# Fitting a nanobody to a helical face

How can a binder cover oily side chains without stranding the charges beside them? The target, a bAvd-like domain-containing protein from Desulfobacterales, presents helices where leucines and aromatic rings lie among acidic residues. Burying nonpolar surface is generally favorable, but stripping water from a carboxylate is costly.

Target sequence: MTLQTGDIHALTRVYDLLLWIIPVLEKYPKTQKFLLADRIETGLLDIQDLLLQAVYTKQKLQALHQSNMRLEQIRFLIRLSKDLRFLGLKQYEHASGRVDEIGREIGGWIRHCRGRETQ

Starting nanobody: QVQLQESGGGLVQAGGSLRLSCAKSGRPLIIHYMGWFRQAPGKEREFVAAIRLFFGITNYADSVKGRFTILRDKGMNTAYLQMNSLEPEDTAVYYCAATLGRSLTLSSADFWGQGTQVTVSS

Folding the sequences together gives this model.
């Protein structure tokens, strides 16, 4: 099993964000725990699955682009969490920063894959 | 790679109880669902129970509802199957399974354990 530098970093970033955010999501009010918190957790788990699929498939770009689309949805839900005051400002900044890091790693992975296709 | 290791199987008399454990190790991936399937001699492997690890939502096969309980530890790396009121029909190899996906089915399971034998005698 061979991982490129970008795929190792992207998966690690997603795993670390999940470890950090799950206890935070459990503190959401009960009415939103099984709506907003559920969607954030599930979306991040979907990204983990898509990135892992990208490791094992030759056609990586589809999974990577789907990961980006899901990441944008997560970004909006995290902002909504802040606007509804389920996250404090420092928690929001931390989560948003980690989402940005994941986006940079996925973007780098996409550029690597496109470079190989044009050669 | 993720590895799953079952333990807790054995021989028990009808009406008795056993608790199976399944421990996850290996690659640090967050598992969405863990659960159990079983396969009796001459039969197809069948679903028994599943749990969504972090929200604790459980599903059971009709044949085990009320008798079996799936549980998870706080660390979210171990699932347990508490089996009460065991009957000879529960005799099977029990397999732990896990998925990164949105449901745990025979076709959607991403990882499997090696299995542990449960034998229920009259």
């Amino acid at each position: 099993m061979t991982l490129q530098t970008g795929d190792i970093h992207a998966l690690t970033r997603v795993y670390d964000l999940l470890l950090w955010i799950i206890p935070v999501l459990e503190k959401y009010p009960k009415t939103q725990k099984f709506l907003l918190a559920d969607r954030i957790e599930t979306g991040l788990l979907d990204i983990q699955d898509l990135l892992l699929q990208a490791v094992y498939t030759k056609q990586k770009l589809q999974a990577l682009h789907q990961s980006n689309m899901r990441l944008e949805q997560i970004r909006f839900l995290i902002r909504l969490s802040k606007d509804l005051r389920f996250l404090g400002l420092k928690q929001y900044e931390h989560a948003s920063g980690r989402v940005d890091e994941i986006g940079r790693e996925i973007g780098g992975w996409i550029r690597h894959c496109r470079g190989r296709e044009t050669q | 790679q993720v590895q799953l290791q079952e333990s807790g199987g054995g021989l028990v008399q009808a009406g008795g109880s056993l608790r199976l454990s399944c421990a996850k190790s290996g690659r640090p991936l967050i598992i969405h669902y863990m659960g159990w399937f079983r396969q009796a001699p001459g039969k197809e492997r069948e679903f028994v129970a599943a749990i969504r690890l972090f929200f604790g939502i459980t599903n059971y096969a009709d044949s085990v509802k009320g008798r079996f309980t799936i549980l998870r530890d706080k660390g979210m790396n171990t699932a347990y199957l508490q089996m009460n009121s065991l009957e000879p029909e529960d005799t099977a190899v029990y397999y732990c399974a896990a998925t990164l996906g949105r449901s745990l089915t025979l076709s959607s399971a991403d990882f499997w354990g090696q299995g542990t034998q449960v034998t229920v005698s009259s």

All structures and outcomes here are computed from models of the interface, not measured. Numbering runs sequentially along each chain, following no antibody scheme. Substitutions are always in the nanobody, and each candidate is built on and compared with the incumbent, the best design so far.

## Across the binding loops

Would P28E/L100I likely compromise the nanobody's hold on the target?

Unlikely; the predicted hold tightens, and this candidate becomes the incumbent. In CDR1, E28 rests against target Y15 as proline does, and in CDR3, I100 keeps leucine's contact with target D49. Nanobody R27 gains a hydrogen bond to target Y56, so the loop may settle better, though neither substitution can be credited alone.

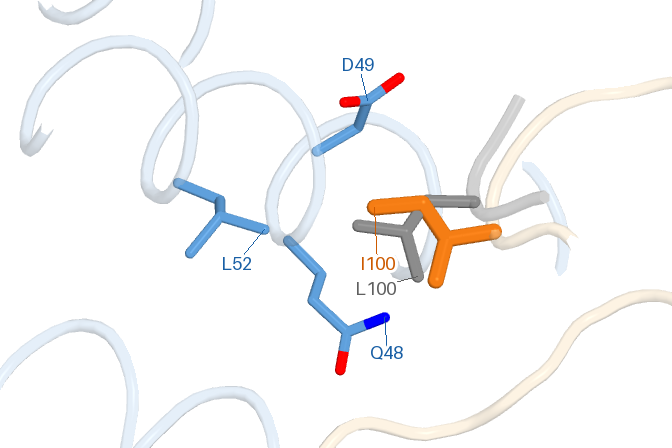
L100I beside target Q48, D49 and L52, with the old side chain gray, the new one orange and target residues blue. Throughout, dashed lines are the polar contacts of just the one model drawn; the text goes by what most predictions agree on, which may be fewer bonds.

True or false: L29G/F55Q/R102T and the incumbent bind about equally?

False; predicted binding is far worse, with no reliable placement on the target. In the incumbent, L29 touches target Q48, F55 lies against target F34 and D38, and R102 forms a salt bridge with target D46, albeit near the like charge of target R70. Losing nonpolar bulk and an ion pair together plausibly outweighs any relief from repulsion.

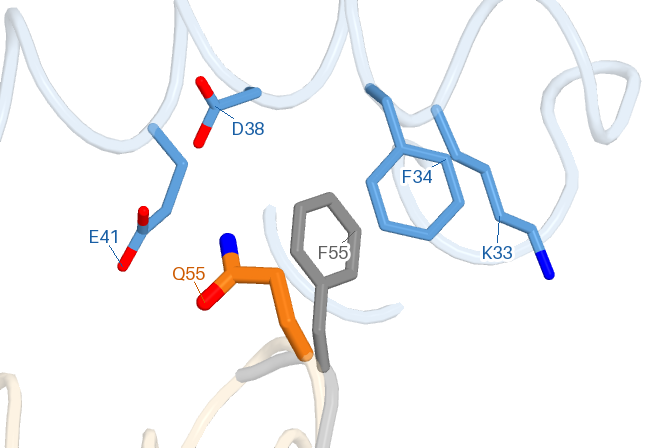
F55Q overlaid on the earlier pose, near target K33, F34, D38 and E41.

Does I100L/R102K raise binding?

It doesn't; it sharply lowers predicted binding, and no dependable pose emerges. Leucine at 100 already sits against target D49 in the starting design, so suspicion falls on R102K. Lysine keeps the charge but may not reproduce arginine's reach and broad hydrogen bonding toward target D46.

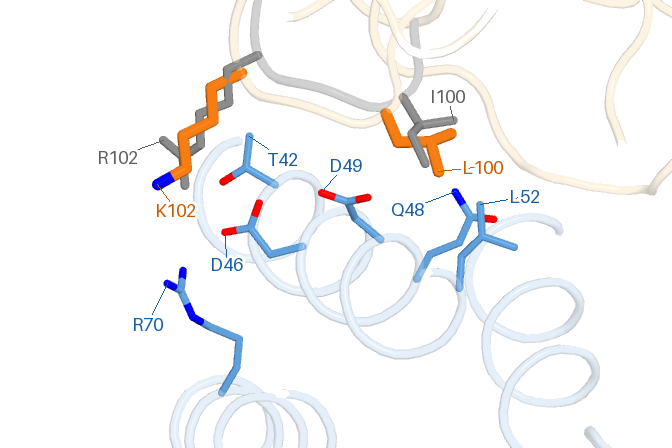
I100L/R102K among target D46, D49, L52 and R70.

## CDR1 and CDR2 against the helices

What does I30V/F54S do to binding?

It strengthens predicted binding, and both substitutions carry forward. V30 preserves isoleucine's packing against target Y15, L18 and L45 and its backbone hydrogen bond to target Q48. S54 still touches target I22 but now hydrogen-bonds to target E41, which probably suits a hydroxyl better than a phenyl ring. In the framework, R72 gains a salt bridge to target E26 and M76 meets target I22, while CDR2's R52 loses a hydrogen bond to target T42.

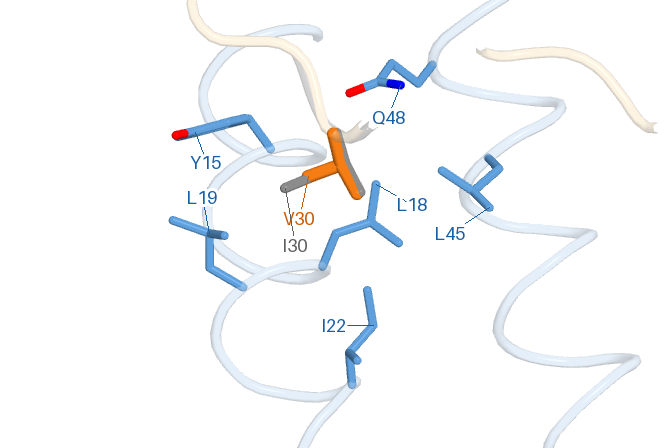
I30V among target Y15, L18, L45 and Q48.

Would L29K/L53K likely compromise the hold?

Yes, severely in the prediction, which yields no trustworthy pose. The incumbent's L29 nestles against target Q48 and L52, whereas its L53 has no consistent partner. Partly burying a charge at 29 is a plausible cause, though L53K may contribute.

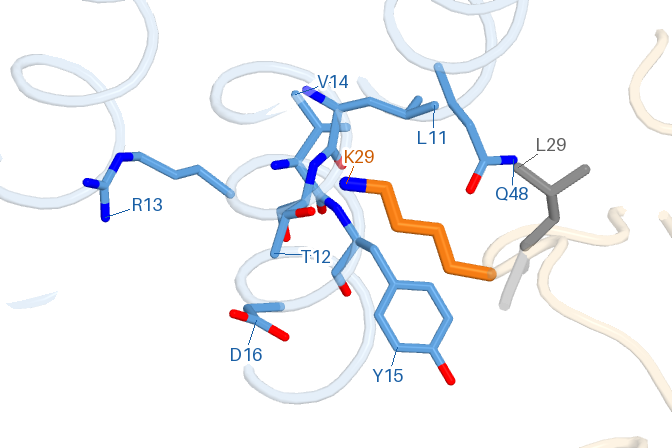
L29K overlaid on the earlier pose, near target L11, Y15 and Q48.

True or false: S54I/F55G binds about as well as the incumbent?

False; it is predicted to bind far worse, and its position is uncertain. Isoleucine cannot supply serine's hydrogen bond to target E41, and glycine removes the ring lying against target E26, A37 and D38. Either loss could unsettle CDR2.

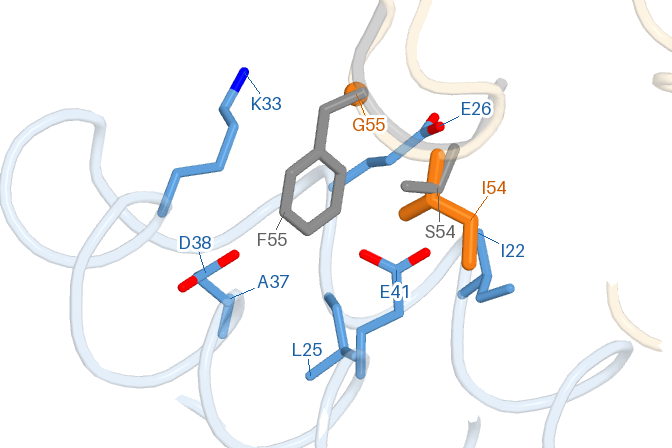
S54I/F55G overlaid on the earlier pose, near target I22, E26, A37, D38 and E41.

Does G26R/L29F/L53S raise binding?

It doesn't; modelled binding drops steeply and the pose shifts. R26, like glycine, finds no steady partner, and F29 keeps target L52 but loses target Q48. Position 53 acquires a hydrogen bond to target E41, and I100 reaches target L52. However, target E41 loses its bonds to nanobody R52 and S54, and nanobody E28 leaves target Y15. The new contacts apparently fail to repay those displaced.

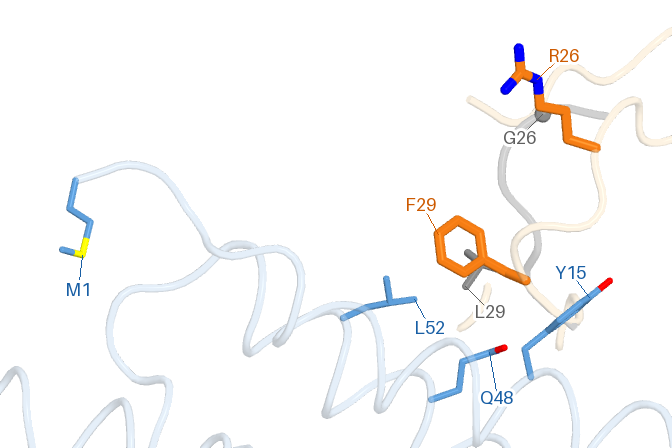
G26R/L29F with target M1, Y15, Q48 and L52.

## CDR1 and CDR3 around the aspartates

What does L29Y/R102H do to binding?

It greatly weakens predicted binding, leaving no convincing pose. Tyrosine may be too bulky for leucine's place against target Q48 and L52. Histidine, shorter than arginine and mostly neutral, is unlikely to preserve the salt bridge to target D46.

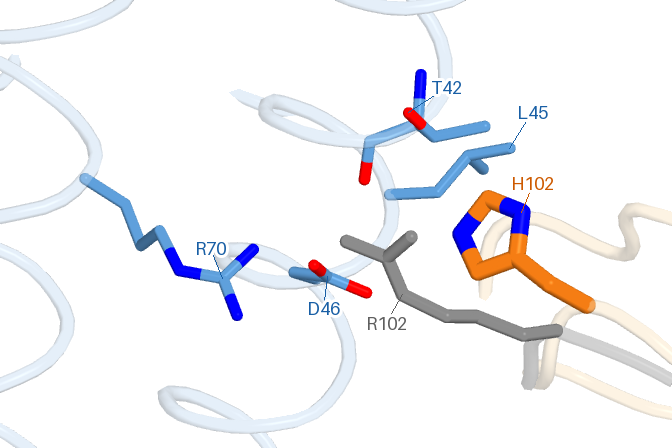
R102H overlaid on the earlier pose, near target T42, L45, D46 and R70.

Would R27M/G101N/D110R likely compromise the hold?

Unlikely; the computed hold becomes much tighter, making this the incumbent. M27 trades arginine's hydrogen bond to target Y56 for packing against target L52 and Y56. Positions 101 and 110, previously without steady contacts, both engage: N101 lies against target L45 and D49 and hydrogen-bonds to target D46 and D49, while R110 forms a salt bridge with that same D49. Nanobody V30 also reaches target L19, and R102 no longer sits close to target R70. Giving the aspartates polar partners probably helps, though the substitutions share the credit.

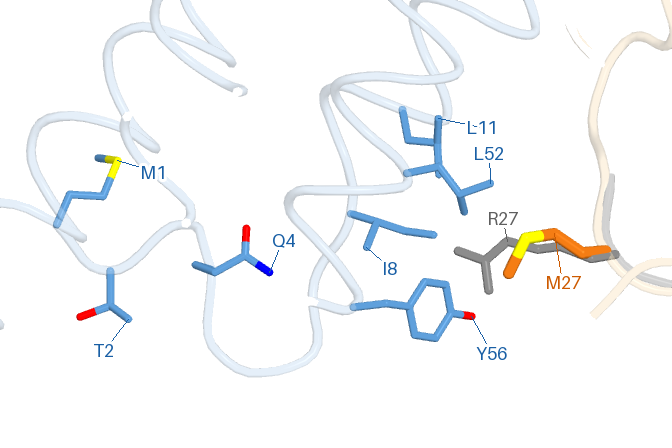
R27M near target L11, L52 and Y56.

True or false: V30I/I57G/N101G and the incumbent bind about equally?

False; the candidate is expected to bind worse. I30 makes the same contacts as valine, but G57 gives up target F34 and G101 abandons target L45, D46 and D49. Nanobody F55 picks up target K33, while R102 again approaches the positive target R70. The deleted side chains seem likelier causes than V30I.

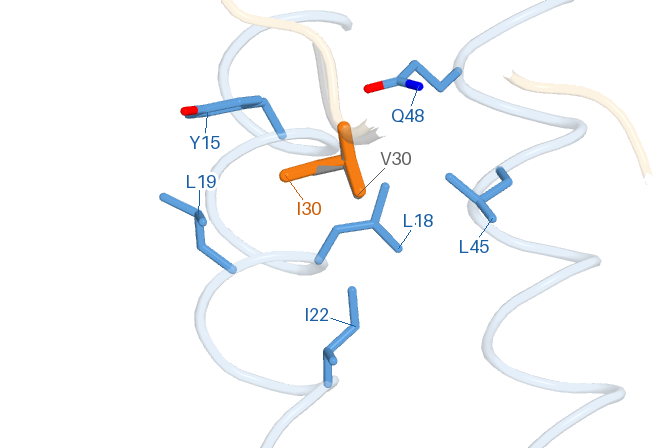
V30I among target Y15, L18, L19, L45 and Q48.

Does H32S/N101G raise binding?

It doesn't; it lowers predicted binding. S32 only grazes target L45, which histidine leans on, and G101 again forfeits the hydrogen bonds to target D46 and D49. Nanobody R102 nears target R70, S54 loses target I22, and F55 loses target L25. A repeated decline with N101G suggests that asparagine matters, without isolating its effect.

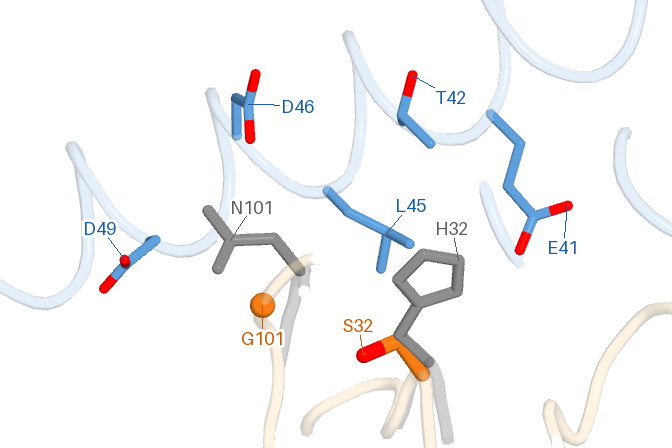
H32S/N101G beside target E41, L45, D46 and D49.

## CDR2 and the flank of CDR3

What does F55W/S107T do to binding?

Nothing notable; predicted binding holds steady, so the incumbent stays. Its F55 touches target L25 and E26, whereas W55 spreads over target E26, K33, F34, A37 and D38. Nanobody R72 loses its salt bridge to target E26, perhaps offsetting the broader coverage. Position 107 has no steady contact either way.

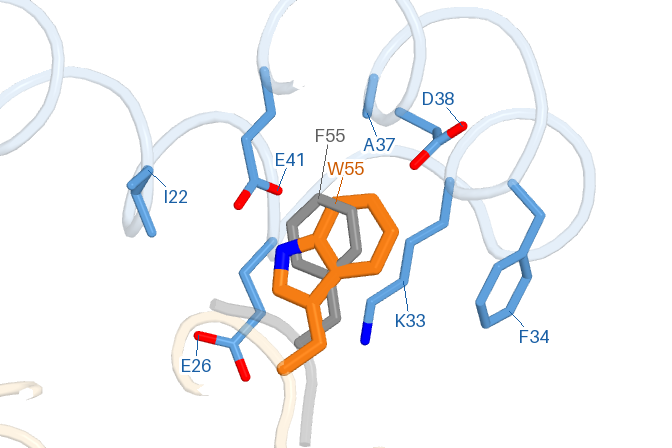
F55W among target E26, K33, F34, A37 and D38.

Would H32L/R52Y/F55N likely compromise the hold?

Yes; the modelled hold is far weaker and the pose unresolved. Tyrosine cannot replace R52's salt bridges to target D38 and E41, asparagine lacks the ring that covers target L25 and E26, and leucine changes the shape facing target L45. Any of these could contribute.

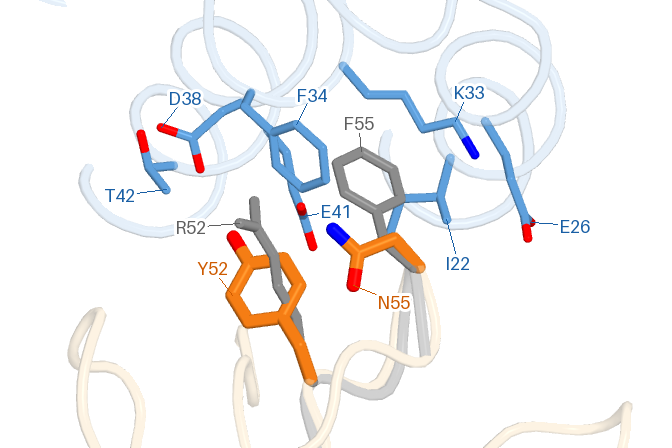
R52Y/F55N overlaid on the earlier pose, near target E26, F34, D38 and E41.

True or false: S107T/S108N binds about as well as the incumbent?

True; predicted binding is about equal, and neither substitution is kept. Neither position steadily touches the target before or after, which probably explains the tolerance. Nanobody V30 loses contact with target L19 at no evident cost.

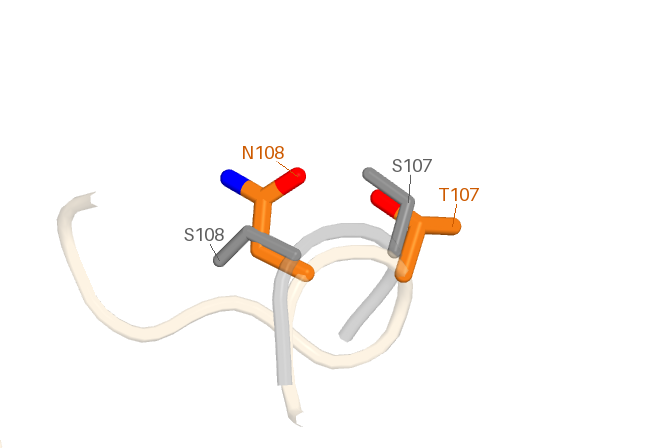
S107T/S108N, with no target residue close enough to draw.

## The nonpolar patch and its borders

Does V30S/N101Y raise binding?

It doesn't; computed binding falls heavily, with no credible placement. Serine puts a hydroxyl where valine fits among target Y15, L18, L19 and L45. Tyrosine probably cannot match asparagine's compact hydrogen bonding to target D46 and D49.

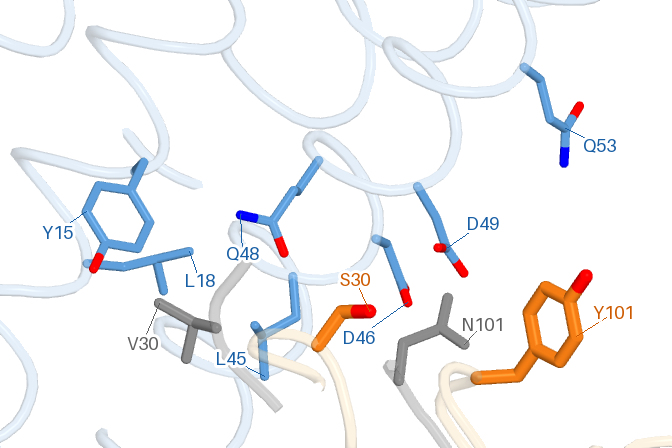
V30S/N101Y with target Y15, L18, L45, D46 and D49.

What does L29D/S54P do to binding?

It weakens predicted binding drastically, and the model settles on no clear pose. Aspartate brings a charge to leucine's spot against target Q48. Proline removes the hydroxyl that serves target E41 and may distort CDR2 near target I22.

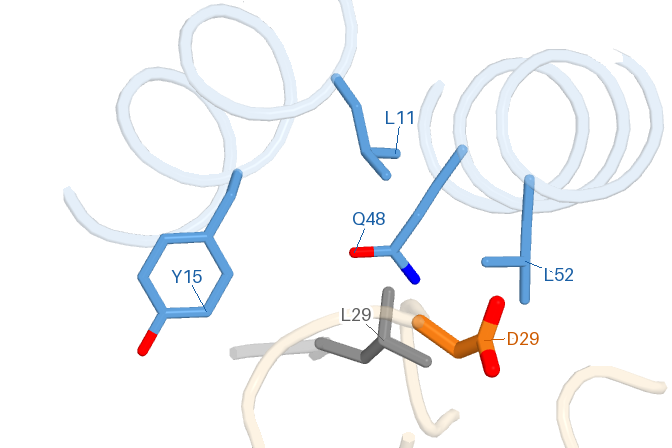
L29D overlaid on the earlier pose, near target L11, Y15, Q48 and L52.

## The whole interface

The best design carries R27M/P28E/I30V/F54S/L100I/G101N/D110R. It has a confidently modelled interface and is predicted to bind far better than the start.

Final nanobody: QVQLQESGGGLVQAGGSLRLSCAKSGMELVIHYMGWFRQAPGKEREFVAAIRLSFGITNYADSVKGRFTILRDKGMNTAYLQMNSLEPEDTAVYYCAATINRSLTLSSARFWGQGTQVTVSS

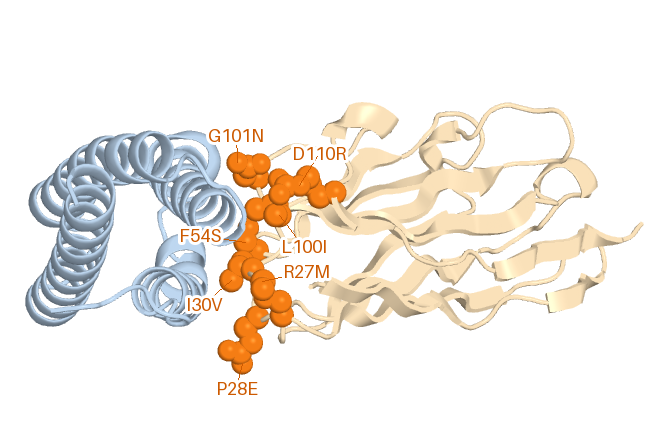
The final complex, with the target pale blue, the nanobody pale orange and side chains that differ from the start as orange spheres.

For the target's uncharged surface, the predictions favor nonpolar side chains in CDR1: M27 against target L52 and Y56, L29 beside target Q48, and valine or isoleucine at 30 among target Y15, L18 and L45. Nearby, nanobody H32 covers target L45. In CDR2, they favor an aromatic ring at 55 and I57 against target F34.

For the target's acids, they favor cations and hydrogen-bond donors: R52 for target D38 and E41, a small hydroxyl at 54 for target E41, R72 for target E26, N101 for target D46 and D49, and R110 for target D49.

They argue against replacing nanobody L29, R52 or R102, making position 30 polar, removing the ring at 55, or giving up the donors at 54 and 101. Each caution is an inference from substitutions made in combination.